The target is lactoylglutathione lyase from Haloferacaceae.

Target sequence: MGLIHTAIAISDLDSTLDFYAELGLERTNQFELNGVKNVYLGSDDTDMELQLKYDSTSTARIEPSGIDHIAIEVADVDRIFEELVEAESPVVVNPPVDIEAVNARAAFVEDPDGYVVELVEFED

Starting binder: SPSRLVRLVRNMLTELRILVAENDFSDAEEVDLIQEVIDQAIEEAKSGTPREQEEALRSLAQGFAAYPNLAGDIERLLDEYRRATQ

A model of the two together, with the target as the first chain:
Amino acid sequence: MGLIHTAIAISDLDSTLDFYAELGLERTNQFELNGVKNVYLGSDDTDMELQLKYDSTSTARIEPSGIDHIAIEVADVDRIFEELVEAESPVVVNPPVDIEAVNARAAFVEDPDGYVVELVEFED
Amino acid sequence: SPSRLVRLVRNMLTELRILVAENDFSDAEEVDLIQEVIDQAIEEAKSGTPREQEEALRSLAQGFAAYPNLAGDIERLLDEYRRATQ
């Protein structure tokens, strides 16, 4: 038993793919059903995936709510954060900082639709 | 890989089940029947052989003949499955 994926609605597939590619997530599967494109992002390190739901015919604004953030483990938070900022210019919620209580270093950014993403590196 | 293809089939069938539950299908008895067929296909995708999975997808696409856009989406998945298992 375990989590297998989380699904988010997005407004722009290309910018979303570019953002998560900087974090090491690659397209693993996709299909279209009833005009909604479903794209799954993952890595070789886990079976957990992020599902993107893209309706190209919708003009509705994406309003993220109810989920505080999504955490993605990265190997080098400072390097990945610098590369992400240079490549994608995301909204920065918090630059990299040490979180000693859990022996980690983390940064918080927004994806293109305003979903808060935590980039976290554990020191162990 | 085989595990990625199984996940693809399961994920699409799950989205189809949600779509049927949420949409304005006018006949509650038809909705219940379609949901049962989808649930059977999901179970076969988890544990069936590649041939049993393909047959489930084919039967599902035929069951959606009255909904050509959905049947077309299912047929595209079936074509991908055949190419991946040859």

All structures and effects on binding described here are computed predictions, not measurements.

The first trial makes N11→R in the binder's first helix, where the asparagine rests against the target's Y40. With this substitution, predicted affinity falls. The variant has no reliable pose, but arginine may be too long for the site. The starting design remains the reference, the best design so far.

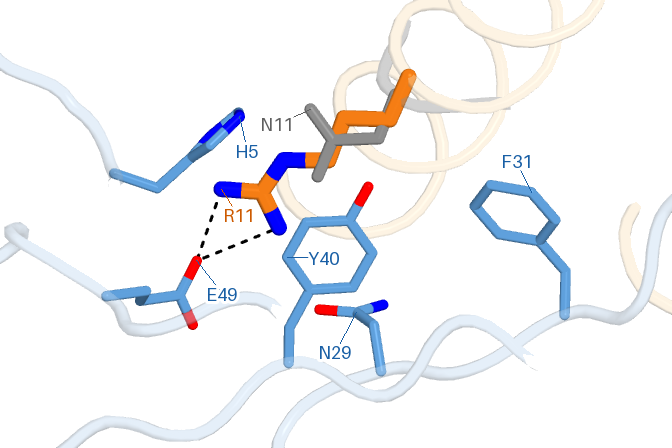
N11→R near the target's F31, Y40 and E49, with the old side chain gray, the new one orange and target residues blue. In every panel, a dashed line is a polar contact in that particular model; some don't hold up in repeat predictions, and the text doesn't count them.

Next comes R76→Q, at a fourth-helix position with no steady target contact. Carrying it, the modelled complex appears far more stable. Q76 only grazes the target's E32, but contacts shift elsewhere. The binder's S1 hydrogen-bonds to D47, its R7 forms a salt bridge with E49, and its R4 trades a backbone hydrogen bond with T28 for one with N29, while L70 and D73 release the target's N34. The gain probably comes from this reseating, and the variant becomes the reference.

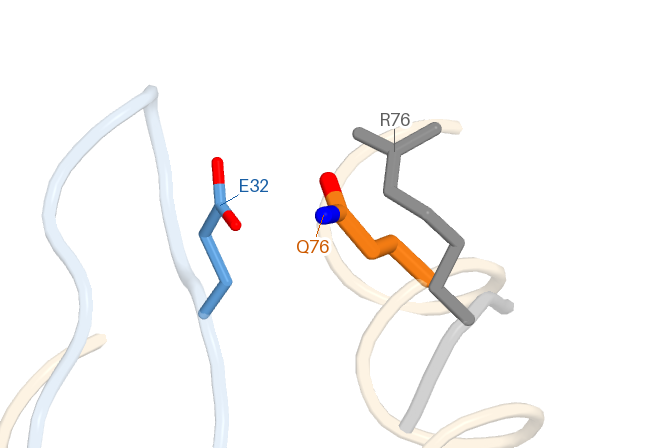
R76→Q beside the target's E32, with the old binder laid onto the new pose.

L19→Y replaces a first-helix leucine touching the target's L33 and N34. Once it is introduced, the predicted interaction weakens sharply. Tyrosine keeps only N34. The binder's R7 gains a salt bridge with D47, but the S1 bond to D47 and the R4 backbone bond to N29 disappear, suggesting that in this setting the ring displaces the helix.

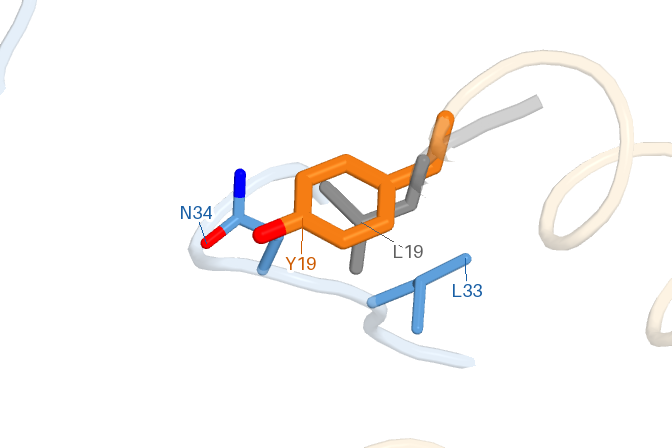
L19→Y beside the target's L33 and N34.

R7→I/L19→P/L77→K changes residues that contact, respectively, the target's E49, its L33 and N34, and its F31 and L33. Following these substitutions, the binder is expected to bind much less tightly. No dependable pose emerges. A lost salt bridge, a helix-breaking proline or a charge against hydrophobic residues could each be responsible.

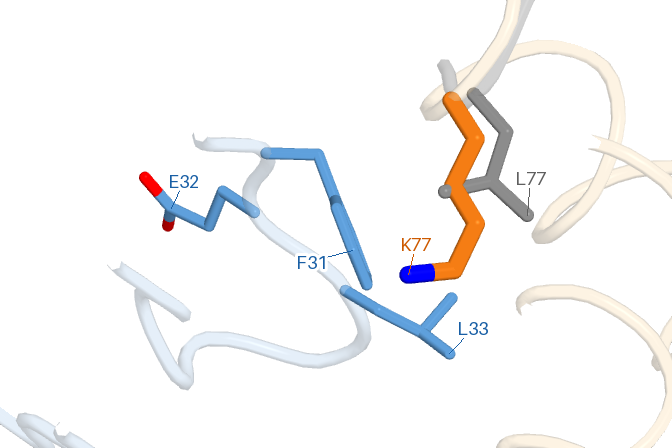
L77→K near the target's F31, E32 and L33, with the variant laid onto the earlier pose.

E80→D shortens a fourth-helix side chain lying against the target's F31. With it, predicted affinity drops steeply. D80 makes no steady contact, the binder's S1 and R4 lose their bonds to D47 and N29, and its L70 and D73 return to N34. The binder seems to slip back toward its starting position, perhaps because aspartate cannot reach F31 in this background.

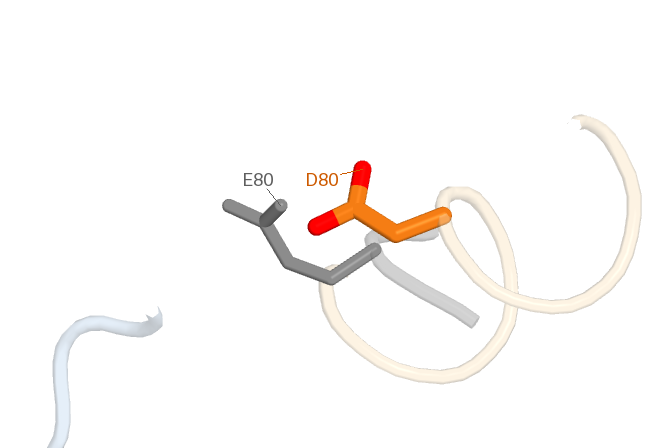
E80→D, with the old binder laid onto the new pose and no target residue close enough to draw.

L8→V/N11→I/L19→A alters the first helix, where L8 touches the target's N29 and F31, N11 its F31 and Y40, and L19 its L33 and N34. Carrying these, the computed complex appears far less stable. Its pose is uncertain. Valine and alanine offer less surface, and branching near the backbone makes valine and isoleucine less suited to helices, but the effects cannot be separated.

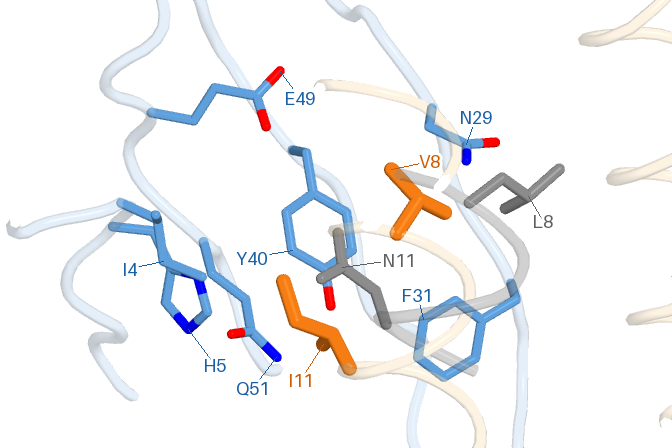
N11→I and L8→V near the target's N29, F31 and Y40.

In R7→K/Q76→S/E80→D, the old residues pair with the target's E49, brush E32 and lean on F31, respectively. Once these are introduced, the modelled interaction weakens greatly. K7 keeps the salt bridge and bonds to the D47 backbone, but S76 and D80 hold no steady contact. The binder shifts as it did with E80→D alone, so that substitution may be enough to explain the loss.

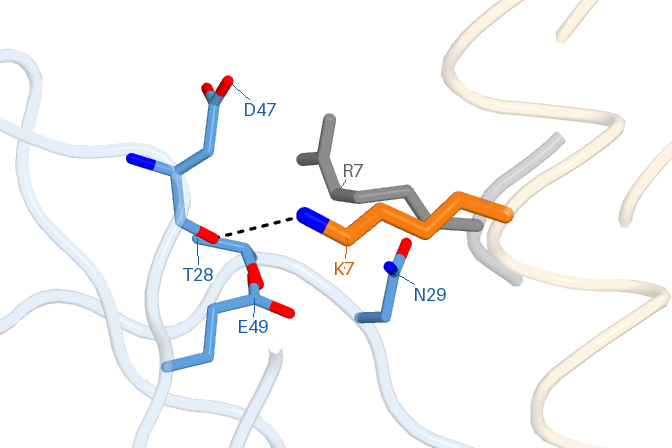
R7→K beside the target's D47 and E49.

N11→R is now tried on the current reference, where the asparagine touches the target's F31 and Y40. Following it, the binder is predicted to bind much less tightly. Arginine keeps both contacts and adds a salt bridge with E49, yet the binder's S1 and R4 lose their hydrogen bonds. Accommodating the long side chain apparently costs more than the new charge pair returns.

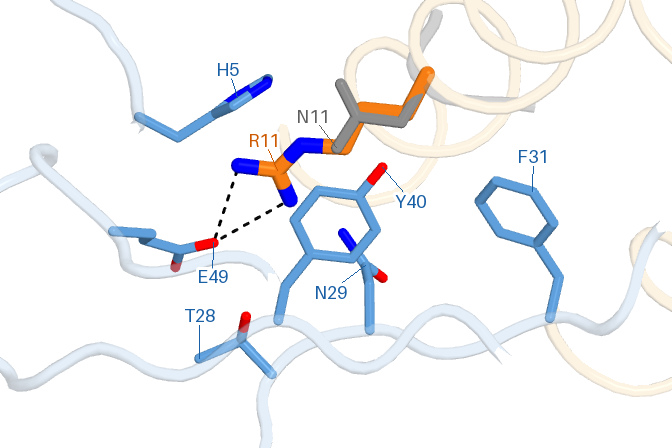
N11→R among the target's F31, Y40 and E49.

N11→T puts a small polar residue in the same place, against the target's F31 and Y40. With it, computed affinity falls heavily. No pose is trustworthy. Since both a longer and a branched replacement fare poorly, the site may depend on asparagine's particular shape.

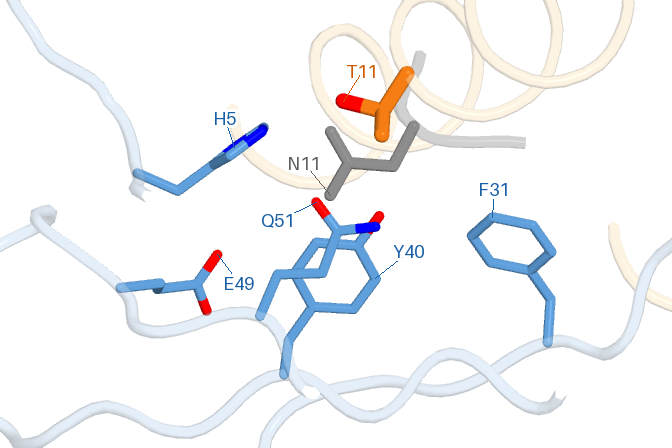
N11→T near the target's F31 and Y40.

L19→A trims the leucine that meets the target's L33 and N34. Carrying it, the predicted complex appears less stable. Alanine scarcely reaches either residue, which suggests that this position needs some bulk.

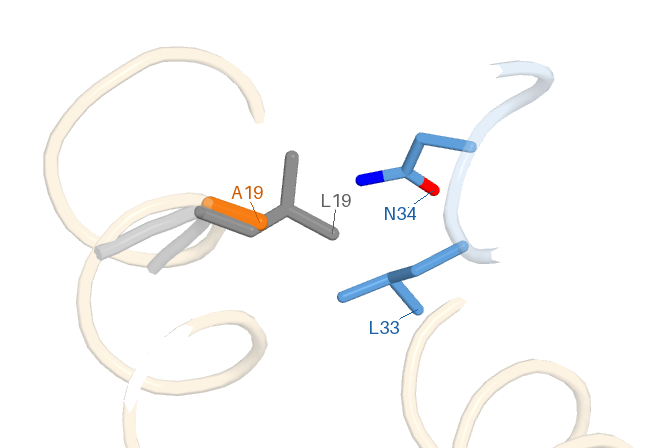
L19→A opposite the target's L33 and N34.

S47→T changes a second-helix residue without steady target contact. Once it is introduced, the modelled interaction persists essentially unaltered. Threonine also stays clear of the target, which likely explains the tolerance, although the binder's N11 loses touch with F31. The reference stands.

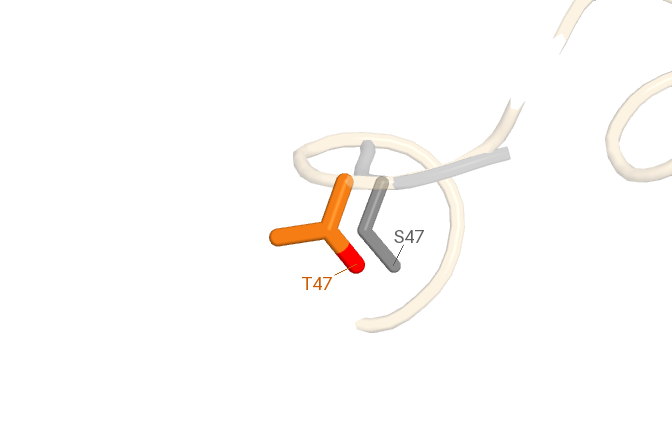
S47→T, with no target residue close enough to draw.

In R10→I/D73→E/E80→D, the old residues skim the target's I4, rest on L33 and lie against F31, respectively. Following these substitutions, the binder is expected to bind about as tightly as the reference, which is kept. I10 has no steady contact, and the binder's L8 leaves F31. However, E73 and D80 retain L33 and F31 while hydrogen-bonding to the backbones of N34 and E32. D80 is thus tolerated here, possibly because the longer E73 helps seat the fourth helix.

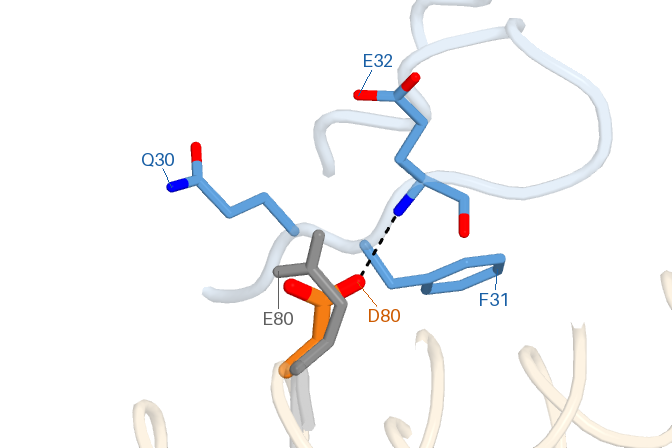
E80→D beside the target's Q30, F31 and E32.

M12→L replaces a first-helix methionine resting on the target's F31. With it, predicted affinity falls sharply. Leucine touches both F31 and L33, and the binder's R7 gains D47, but S1 and R4 lose their hydrogen bonds as L70 and D73 return to N34. A branched side chain may force a shift that flexible methionine avoids.

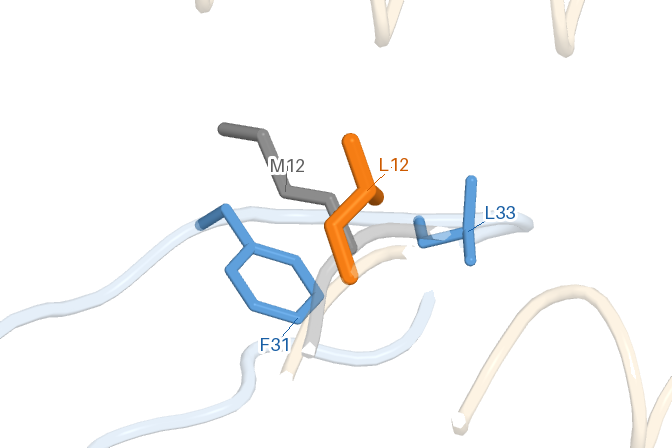
M12→L against the target's F31 and L33.

In R4→F/E15→D/Q76→H, R4 starts out bonded to the target's N29 and Q76 just reaches E32. E15 lies on F31, hydrogen-bonds to Q51 and forms a salt bridge with K53. Carrying these substitutions, the modelled complex appears far less stable. No reliable pose results. Phenylalanine lacks arginine's hydrogen-bonding groups and aspartate may fall short of Q51 and K53, though no substitution is isolated.

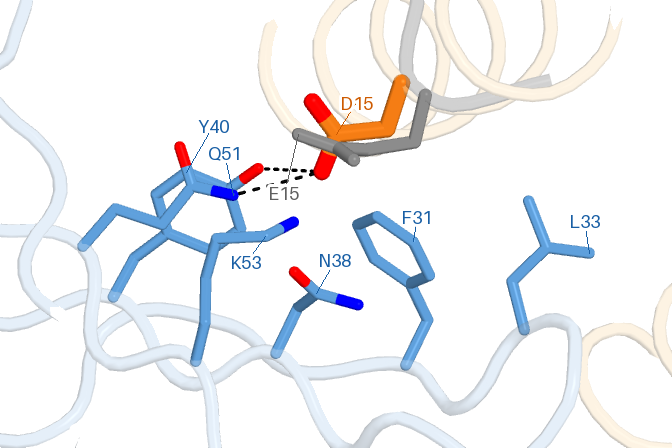
E15→D near the target's F31, Q51 and K53.

D73→F replaces a fourth-helix aspartate touching the target's L33. Once it is introduced, the predicted interaction weakens greatly. The pose is unresolved, so contacts offer no explanation. A ring might seem to suit L33, but it may be too bulky and cannot hydrogen-bond to the nearby backbone.

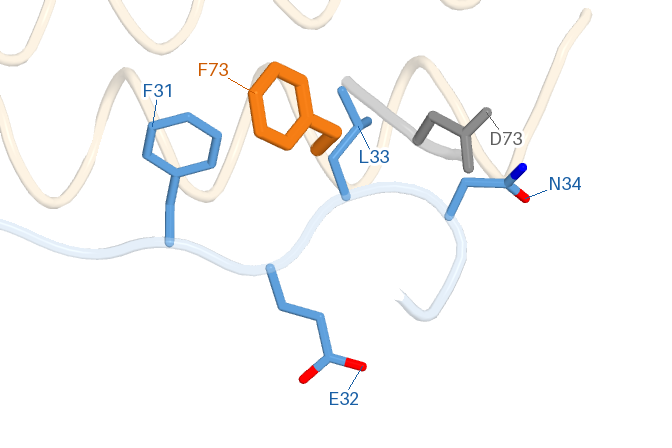
D73→F near the target's L33 and N34.

L19→Y/D73→E/E80→D changes residues touching the target's L33 and N34, its L33, and its F31, respectively. Following these substitutions, the binder is predicted to bind more tightly, and it becomes the reference. Y19 lies against N34, while E73 and D80 keep their contacts and again bond to the backbones of N34 and E32. The binder's L77 lets go of L33, but S1 and R4 hold. L19→Y and E80→D each hurt alone, so the gain likely depends on the combination.

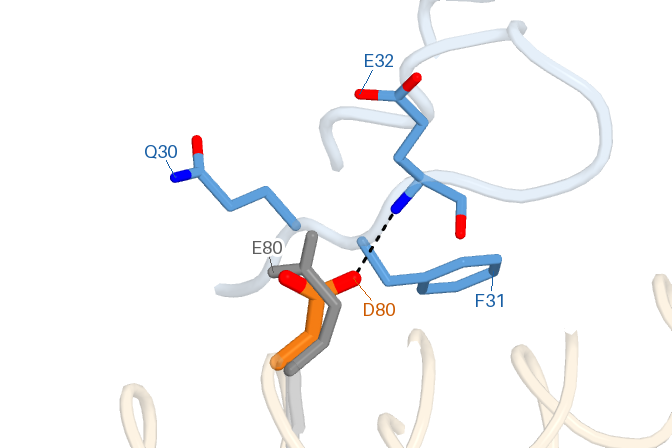
E80→D beside the target's Q30, F31 and E32.

In N11→F/Q76→M/L77→K, the old residues contact the target's F31 and Y40, its E32, and its F31, respectively. With these substitutions, computed affinity drops steeply. F11 touches H5 and Y40, while M76 and K77 make no steady contact. The binder's Y19 and Q40 gain hydrogen bonds to N34 and the E32 backbone, but E73 loses L33 and N34, and D80 leaves F31. The fourth helix seems to disengage, though no single substitution can be blamed.

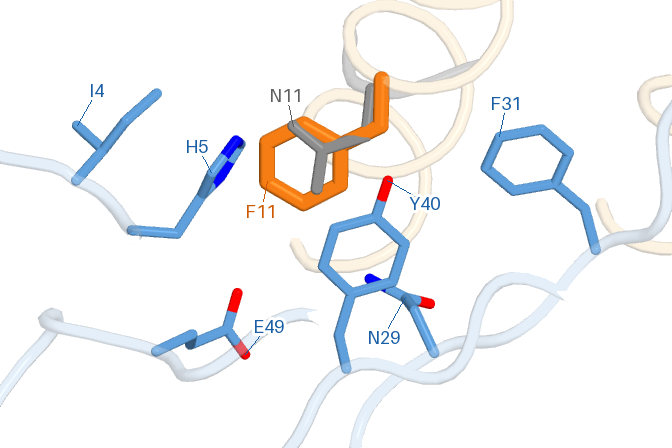
N11→F near the target's H5, F31 and Y40.

L77→R replaces the leucine lying against the target's F31. Carrying it, the predicted complex appears far less stable. No credible pose is found. As in the variants containing lysine here, a long, charged side chain is probably a poor fit for this hydrophobic contact.

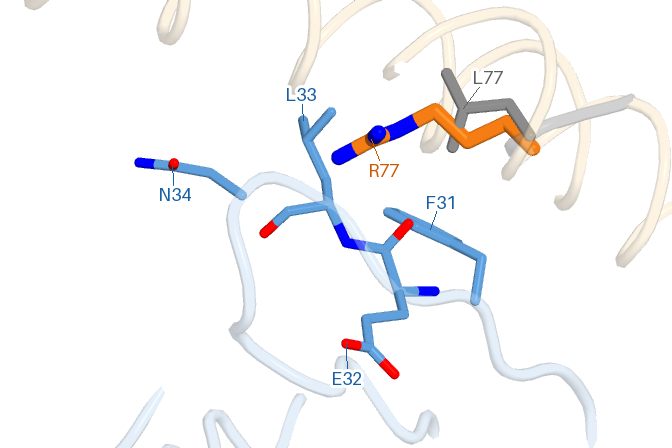
L77→R near the target's F31 and L33, with the variant laid onto the earlier pose.

The best design overall carries L19→Y/D73→E/R76→Q/E80→D. It has a confidently modelled interface and is predicted to bind far better than the start.

Final binder: SPSRLVRLVRNMLTELRIYVAENDFSDAEEVDLIQEVIDQAIEEAKSGTPREQEEALRSLAQGFAAYPNLAGEIEQLLDDYRRATQ

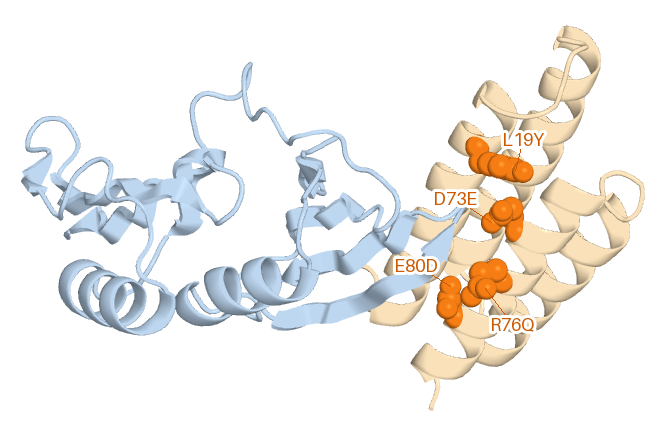
The final complex, with the target pale blue, the binder pale orange and side chains that differ from the start as orange spheres.

The predictions favor a binder that surrounds the target's F31 from its first and fourth helices, using compact asparagine at 11, flexible methionine at 12 and hydrophobic leucine at 77. Glutamate at 15 also covers F31 while reaching Q51 and K53. At the start of the binder, the favored pose has S1 bonded to D47, R4 and L8 against N29, and a positive side chain at 7 paired with E49.

Along the target's E32 to N34 stretch, the predictions favor glutamine over arginine at binder position 76, and E73 and D80 bonding to the target backbone, together with tyrosine at 19. They disfavor L19→Y or E80→D alone, alanine at 19, leucine at 12, an aromatic ring at 73, positive charge at 77 and every replacement tried at 11. An added contact is not expected to help if it costs the hydrogen bonds made by S1 and R4.